Nanobody against an Actinomycetes winged helix-turn-helix regulator: working through the interface mutations

The target is a winged helix-turn-helix transcriptional regulator from Actinomycetes, a class of protein that typically binds DNA. The binder is a 120-residue nanobody. Structures and outcomes alike are computed, taken from a model's own view of the interface, not measured, so whether any of these designs really binds is unknown.

Target sequence: MSAPSTRPPSATGAPDATGPGCGPEPGGSDSLSEAFWSVARTLRRSTQLALAPWEVSPSQVRALSVLTRHGDQRLGALADHLHIAPRSATEVVDGLQERGLVDRRADPDDRRATVVTLTAAGHDAVAAIGAARSAEADRFFAVLDERDRHELARLLRLLQPARTDR
Starting nanobody: QVQLVESGGGLVQPGGSLRLSCAASGFTISDLGMSWVRQAPGEGFEWVSSIYDDGSTTDGDSAKGRFTTSRDDAKNTLYLQMSNLQPEDTGVYYCATLGPDSEFGLFFSWGQGTQVTVSS

The two are predicted to dock like this:
Amino acid sequence: MSAPSTRPPSATGAPDATGPGCGPEPGGSDSLSEAFWSVARTLRRSTQLALAPWEVSPSQVRALSVLTRHGDQRLGALADHLHIAPRSATEVVDGLQERGLVDRRADPDDRRATVVTLTAAGHDAVAAIGAARSAEADRFFAVLDERDRHELARLLRLLQPARTDR
Amino acid sequence: QVQLVESGGGLVQPGGSLRLSCAASGFTISDLGMSWVRQAPGEGFEWVSSIYDDGSTTDGDSAKGRFTTSRDDAKNTLYLQMSNLQPEDTGVYYCATLGPDSEFGLFFSWGQGTQVTVSS
Repeated sequence: MSAPSTRPPSATGAPDATGPGCGPEPGGSDSLSEAFWSVARTLRRSTQLALAPWEVSPSQVRALSVLTRHGDQRLGALADHLHIAPRSATEVVDGLQERGLVDRRADPDDRRATVVTLTAAGHDAVAAIGAARSAEADRFFAVLDERDRHELARLLRLLQPARTDR
Repeated sequence: QVQLVESGGGLVQPGGSLRLSCAASGFTISDLGMSWVRQAPGEGFEWVSSIYDDGSTTDGDSAKGRFTTSRDDAKNTLYLQMSNLQPEDTGVYYCATLGPDSEFGLFFSWGQGTQVTVSS
């Protein structure tokens, strides 16, 4: 489904021309930092809107990500991946299980442990959520042509510490 | 920078076999979970199978007994060996992964897909 046309509104009136009043142009790292955070906040908000139909919380998305990357996890290991208390991990899993996206079973090698698994519906949901998030990212960055996108990606990598050396 | 390229699709008769490939660049496939997902015309995505960082696999109901997912770490390539193909297996097949730094979300990298058509 495509949205109705999103072209800029037509200009219908002349702006009021004012003479003096141009302030000094802001510069330096403070202005760049403000721009960066403004863009990041906008992307986060637009992504949240694009994912709203799945009604998943951020913690639920993170849990699905762990299960997608690593496969079945003991509940304690999932809590460790998420950096949350075991009771909080239980609440996340309860919500996902209520929606049919995960199941629990006893670990056959340690009956005191619970193993969390993605269901087929959970795998389908992960694929759909991932596709929706990717589509929104493509839409968000589409105002940039290929050259500018490539340059932006290069610049952003320069700002991050090297993963292999640190 | 992450890139996934599927290949190996084509037209086959019912009962036939195909081997799909997914060549990955920009990351090491053994560090991540990878999935095969398919889409028939006018339908949503259907998960086919996954392979995890430890090499274990999980198959969806449509794949069990007929499809085998594997990877070649030296070639950084994921495979789907399909056998006994039927018309309902027709669709576009994608490989997908959560990128290396997607621990806070489901930022899948997807290939362009490869068409599989099963008809008599």

Numbering runs sequentially along each chain, so it won't match the usual antibody schemes. In the starting model, the nanobody sits on a mostly helical surface of the target: a greasy strip (Val61, Val126, Ala127, Ile129, Ala131) edged by arginines and histidines. CDR3 covers most of it. Leu106 packs on Val61, Ser65, Val126 and Ile129, Phe108 packs on Thr68, Val126, Ala127 and Gly130, and Leu98 packs on Ser65 and Thr68. In CDR2, Tyr52 rests on Thr68, His70 and Gly71, while Asp53 hydrogen-bonds to His70. Framework residues Phe45, Trp47 and Trp110 fill in along one side. Each mutant below is compared with the running best, which at first is this design.

The first mutant is L106R + F108I, two mutations in CDR3. It is predicted to destabilize the complex, so the start stays the running best. Arg106 gives up the packing of Leu106 and only grazes the target's Arg133, while Ile108 has no lasting contact where Phe108 had several. A likely reason is that a charged side chain is a poor replacement for leucine on a greasy surface, though the pair doesn't show which mutation costs more.

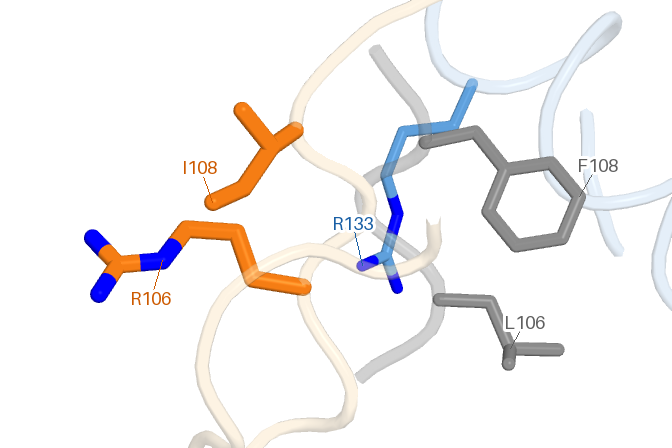
Close-up of L106R and F108I near target Arg133, with the old side chains gray, the new ones orange and the target blue, the old binder being laid onto the new pose. Each close-up shows one of several predicted models, with close polar atoms joined by dashes; the text follows the consensus of the predictions, so the two can differ.

Next comes D31N + G105Y, one mutation in CDR1 and one in CDR3. This mutant is predicted to be about neutral, and neither mutation is kept. Asp31 was only brushing the target's Arg69, and Asn31 loses even that. Tyr105 just skims Ser65, much as Gly105 did. Some contacts of Trp47 and Phe108 disappear as well, so the contacts don't explain why the prediction holds level.

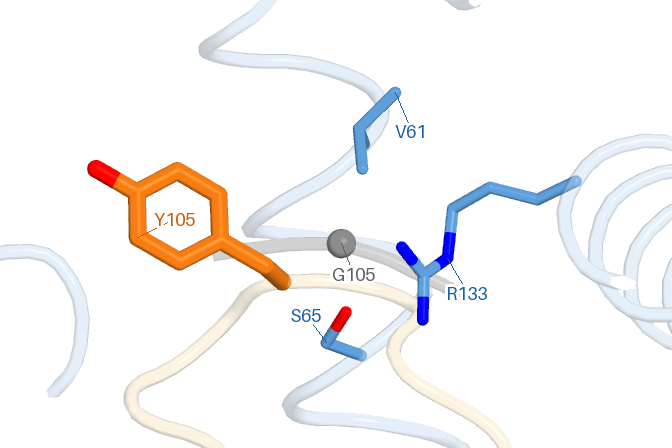
Close-up of G105Y with target residues Val61, Ser65 and Arg133.

Y52R + S102L pairs a CDR2 mutation with one in CDR3. The mutant is predicted to destabilize the complex strongly, and the running best is unchanged. Tyr52 was packing on Thr68, His70 and Gly71, while Ser102 had no steady partner. The model doesn't settle on a trustworthy arrangement for this mutant, so there are no new contacts to read. One plausible factor is charge: Arg52 would put a positive group near the target's Arg69.

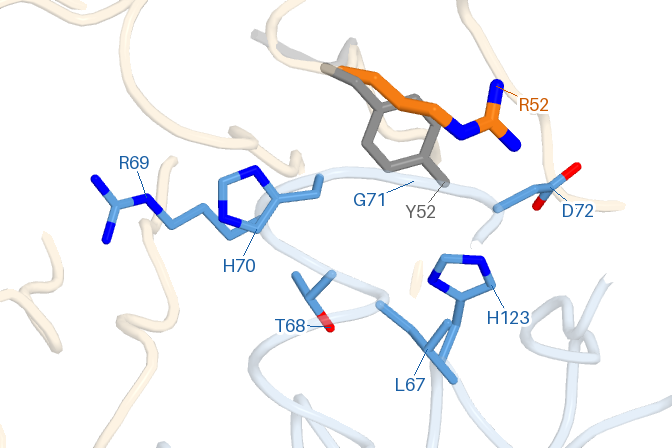
Close-up of Y52R with target residues Thr68, Arg69, His70 and Gly71.

G99N + S102D changes two CDR3 positions. It is predicted to stabilize the complex, so both mutations carry forward and this mutant becomes the running best. Asp102 forms a salt bridge with the target's Arg133, where Ser102 had no steady contact, and opposite charges probably help here. Asn99 loses the backbone hydrogen bond that Gly99 made to Arg69. Nearby, the backbones of Gly105 and Leu106 pick up hydrogen bonds to Arg133 and Ser65, and Leu106 also reaches Leu64. The two mutations were never separated, so the credit is shared.

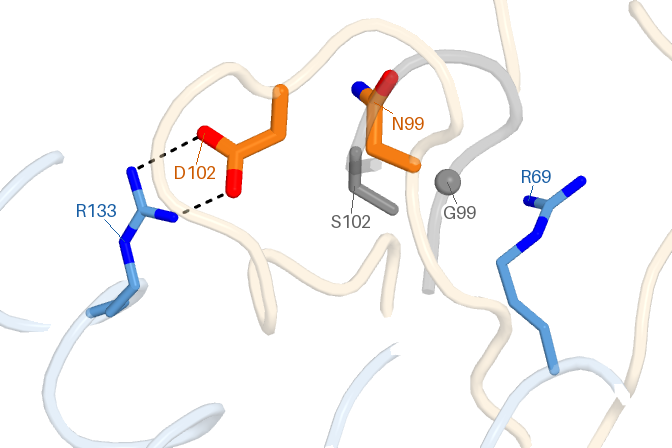
Close-up of G99N and S102D with target residues Arg69 and Arg133.

On that background, S50Y + F107V alters CDR2 and CDR3. A strongly destabilized complex is predicted, and neither mutation is kept. Ser50 merely grazed the target's His123, and Phe107 packed on Arg133 and Ala137. No reliable pose emerges for the mutant. The much larger Tyr50 may crowd a spot that held a small serine, but that is a guess from size alone.

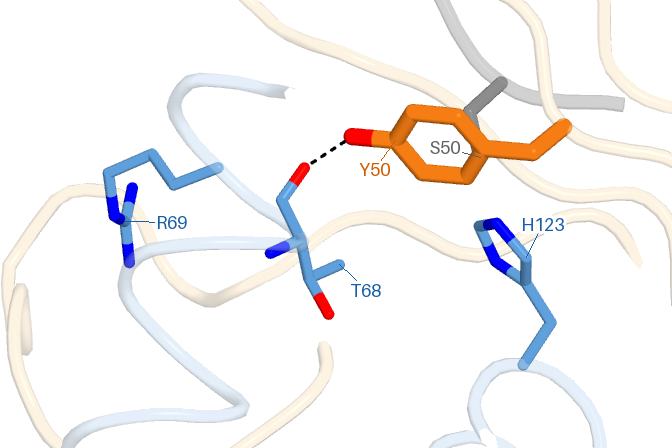
Close-up of S50Y with target residues Thr68, Arg69 and His123.

F104M + F108Y changes two CDR3 aromatics. This mutant is predicted to destabilize the complex, and the running best stands. Phe104 had been packing on Arg44, Thr47, Gln48 and Arg133, but Met104 only skims Val61. Tyr108 keeps Thr68 and Val126 but loses Gly130, and Glu103 drops a salt bridge with Arg44. The added hydroxyl may sit poorly in greasy surroundings, though the loss around position 104 could matter as much.

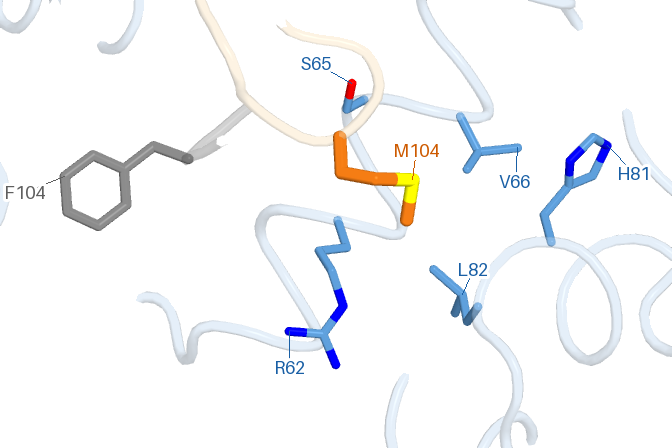
Close-up of F104M near target residues Arg62, Ser65 and Val66, with the old binder laid onto the new pose.

D53N + F108N touches CDR2 and CDR3. It is predicted to destabilize the complex strongly, so nothing carries forward. Asn53 loses the hydrogen bond Asp53 made to the target's His70. Asn108 just brushes Ser134, where Phe108 packed on Thr68, Val126 and Gly130. Putting a polar amide in place of a large aromatic ring is probably costly here, although the mutant doesn't isolate it.

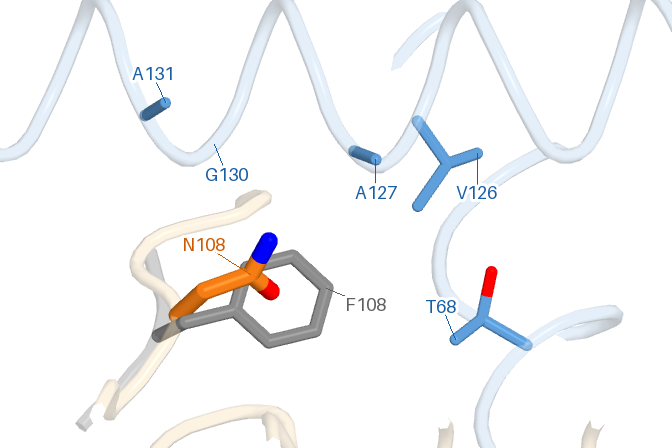
Close-up of F108N with target residues Thr68, Val126, Ala127 and Gly130.

T58E + F104S combines a CDR2 mutation with a CDR3 one. The prediction is again a strongly destabilized complex, and the running best remains. Thr58 only grazed the target's His123, whereas Phe104 had its broad packing around Arg44 and Arg133. The mutant yields no dependable pose, so the contacts can't say which mutation does the harm.

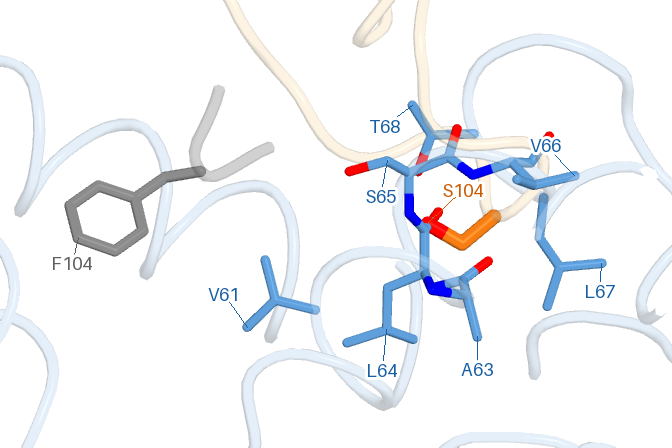
Close-up of F104S near target residues Val61, Leu64 and Ser65, with the mutant laid onto the earlier design's pose.

D53G + F104S brings the same serine back with a different partner. This time the complex is predicted to be neither stabilized nor destabilized to any real degree, and the running best is kept. Gly53 loses the hydrogen bond to His70, and Ser104 merely brushes Val61 and Arg62. A new backbone hydrogen bond from Gly33 to Arg69 may offset part of that. Set beside the previous mutant, this makes T58E the likelier culprit there, unless D53G is masking a cost.

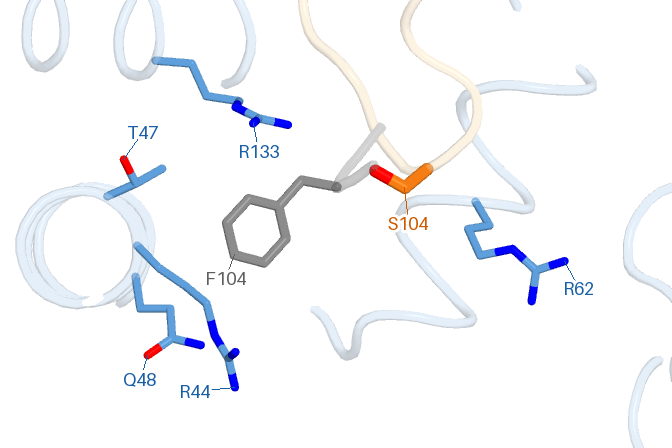
Close-up of F104S with target residues Arg44, Thr47, Gln48, Arg62 and Arg133.

D53A + F107G trims one side chain in CDR2 and one in CDR3. The mutant is predicted to stabilize the complex, and both mutations join G99N and S102D in the new running best. On paper it gives up a good deal: the Asp53 hydrogen bond to His70, the packing of Phe107 on Arg133 and Ala137, and the Glu103 salt bridge with Arg44. In return, Asn99's backbone bonds to Arg69 and Phe104 reaches Leu51. Those gains look too small to explain the prediction by themselves.

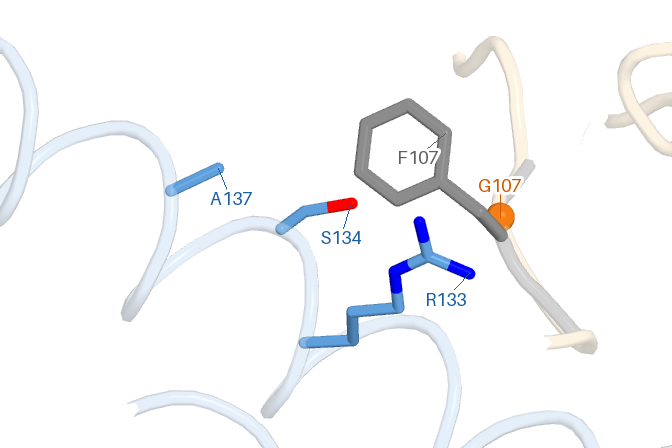
Close-up of F107G with target residues Arg133, Ser134 and Ala137.

G33A + F104D changes CDR1 and CDR3 on this newer background. It is predicted to be roughly neutral, so the running best stays put. Ala33 packs on the target's Arg69, which Gly33 only grazed. Asp104 swaps the wide packing of Phe104 for a salt bridge with Arg62. That charge pairing may compensate for the lost greasy contact.

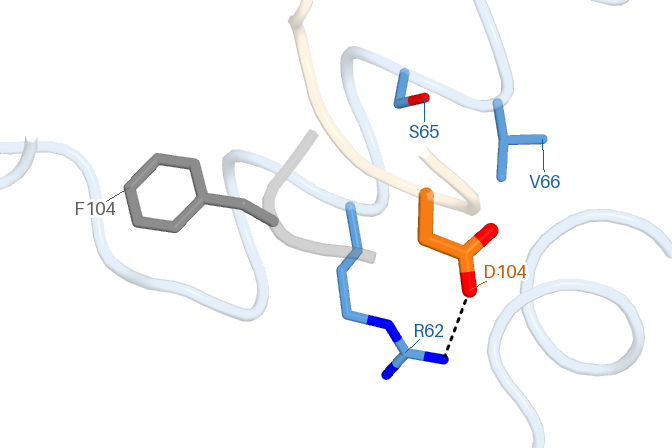
Close-up of F104D with target residues Arg62, Ser65 and Val66, with the old binder laid onto the new pose.

L106S + G107W modifies two neighbors in CDR3. The complex is predicted to be strongly destabilized, and neither mutation is retained. Leu106 had packed on Val61, Leu64, Ser65, Val126 and Ile129, and Ser106 has no steady contact at all. Trp107 does pack on Arg133, but that doesn't rescue the mutant. The small, polar serine probably leaves the greasy patch uncovered.

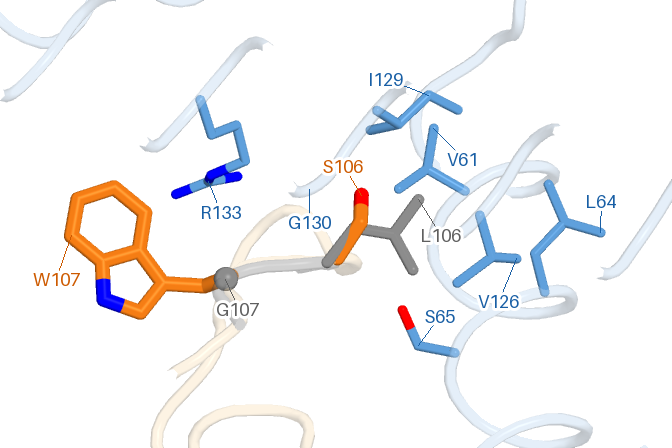
Close-up of L106S and G107W with target residues Val61, Leu64, Val126, Ile129 and Arg133.

D102Y + F104I takes on the acidic residue and the nearby phenylalanine. This mutant is predicted to destabilize the complex, leaving the running best in place. Tyr102 has no steady contact, so the salt bridge between Asp102 and Arg133 is gone. Ile104 packs on Arg62 alone, in place of the wider set Phe104 held. Losing the charge pairing is a reasonable suspect, with the change at 104 a possible contributor.

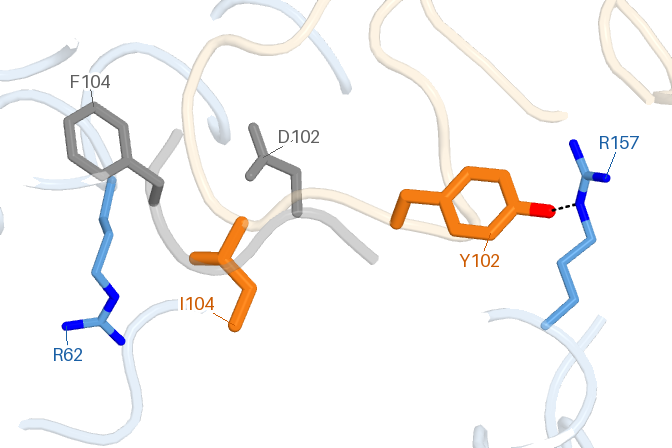
Close-up of D102Y and F104I with target residues Arg62 and Arg157, with the old binder laid onto the new pose.

Y52L + E103D pairs CDR2 with CDR3. Its predicted effect on the complex is close to nil, and the running best is unchanged. Leu52 packs on His70 and Gly71 just as Tyr52 did, and Asp103 grazes Arg62 just as Glu103 did. Leucine is greasy enough to hold the same contacts, and Asp keeps the charge of Glu.

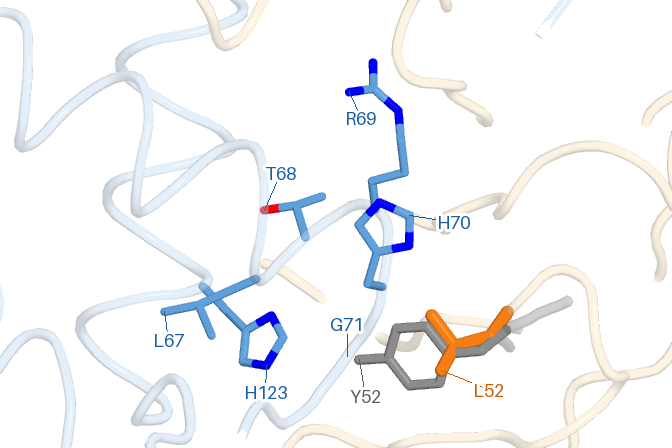
Close-up of Y52L with target residues Thr68, Arg69, His70 and Gly71.

L98E + L106F hits two CDR3 leucines. It is predicted to destabilize the complex strongly, and both leucines stay. Leu98 was packing on Ser65, Thr68 and Arg69, and Leu106 on its usual greasy set. The model finds no convincing pose for the mutant. A charged Glu98 in place of a greasy side chain is one likely problem, and the bulkier Phe106 may be another.

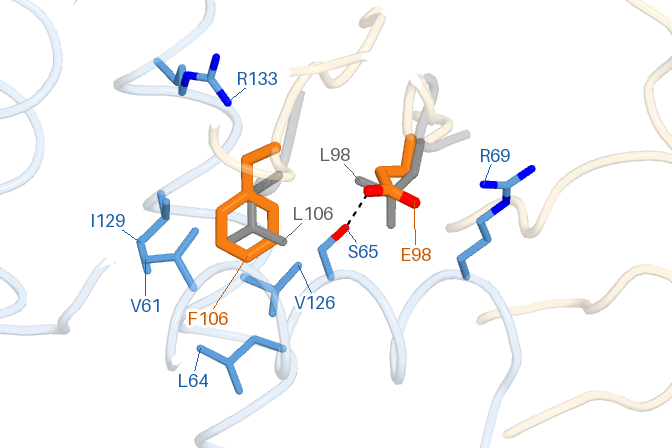
Close-up of L98E and L106F with target residues Val61, Ser65, Arg69, Val126 and Ile129.

D101Y + F104T alters two more CDR3 positions. The mutant is predicted to destabilize the complex, so the running best survives. Tyr101 gains packing on the target's Arg163, where Asp101 had no steady contact. Thr104 makes a hydrogen bond to Arg133 but loses the packing of Phe104. The smaller threonine probably covers less of the surface, though D101Y may also play a part.

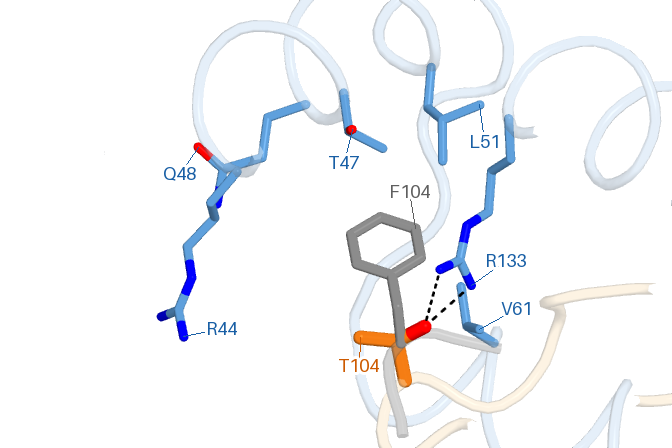
Close-up of F104T with target residues Arg44, Thr47, Gln48, Leu51 and Arg133.

The overall best is therefore the start plus D53A + G99N + S102D + F107G, and it is predicted to stabilize the complex by a large margin over the starting design.

Final nanobody: QVQLVESGGGLVQPGGSLRLSCAASGFTISDLGMSWVRQAPGEGFEWVSSIYADGSTTDGDSAKGRFTTSRDDAKNTLYLQMSNLQPEDTGVYYCATLNPDDEFGLGFSWGQGTQVTVSS

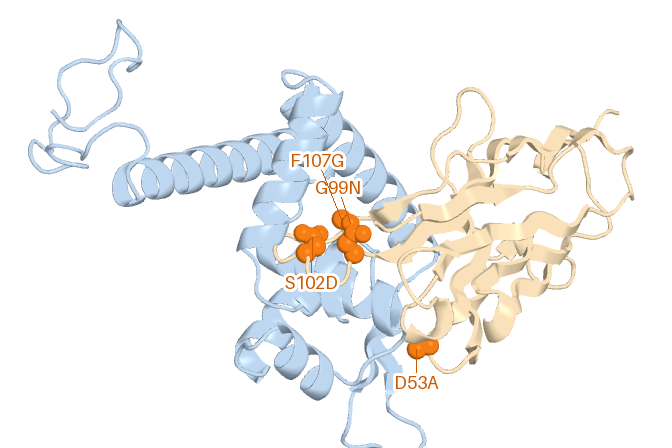
The whole final complex, target pale blue and binder pale orange, with the side chains that differ from the start shown as orange spheres.

What does this target want from a binder? The predictions favor a greasy CDR3 core on the strip around Val61, Leu64, Val126 and Ile129. Position 106 should be leucine: Arg, Ser and Phe all came out worse, though always alongside another mutation. Position 108 should be phenylalanine, since Ile, Tyr and Asn all fared worse, with the same caveat. Leu98 looks worth keeping too, on the thinner evidence of one paired mutant.

Around that core, the target's arginines favor acidic partners. Asp102 facing Arg133 is the clearest case, and both mutants that lack an acid there after trying Leu or Tyr did worse, again in pairs. Position 104 is more forgiving: Phe gives the broadest contact, and Ser or Asp can break even in the right company, but Met, Ile and Thr appeared only in losing pairs. Position 52 wants a neutral side chain that can pack on His70 and Gly71, either Tyr or Leu, and Arg is best avoided.

Small residues seem to suit positions 53 and 107, where Ala and Gly arrived together in a favorable mutant. The hydrogen bond from Asp53 to His70 therefore looks dispensable. Bulk at position 50 and a negative charge at position 58 are both risky by these predictions, though neither was tested alone.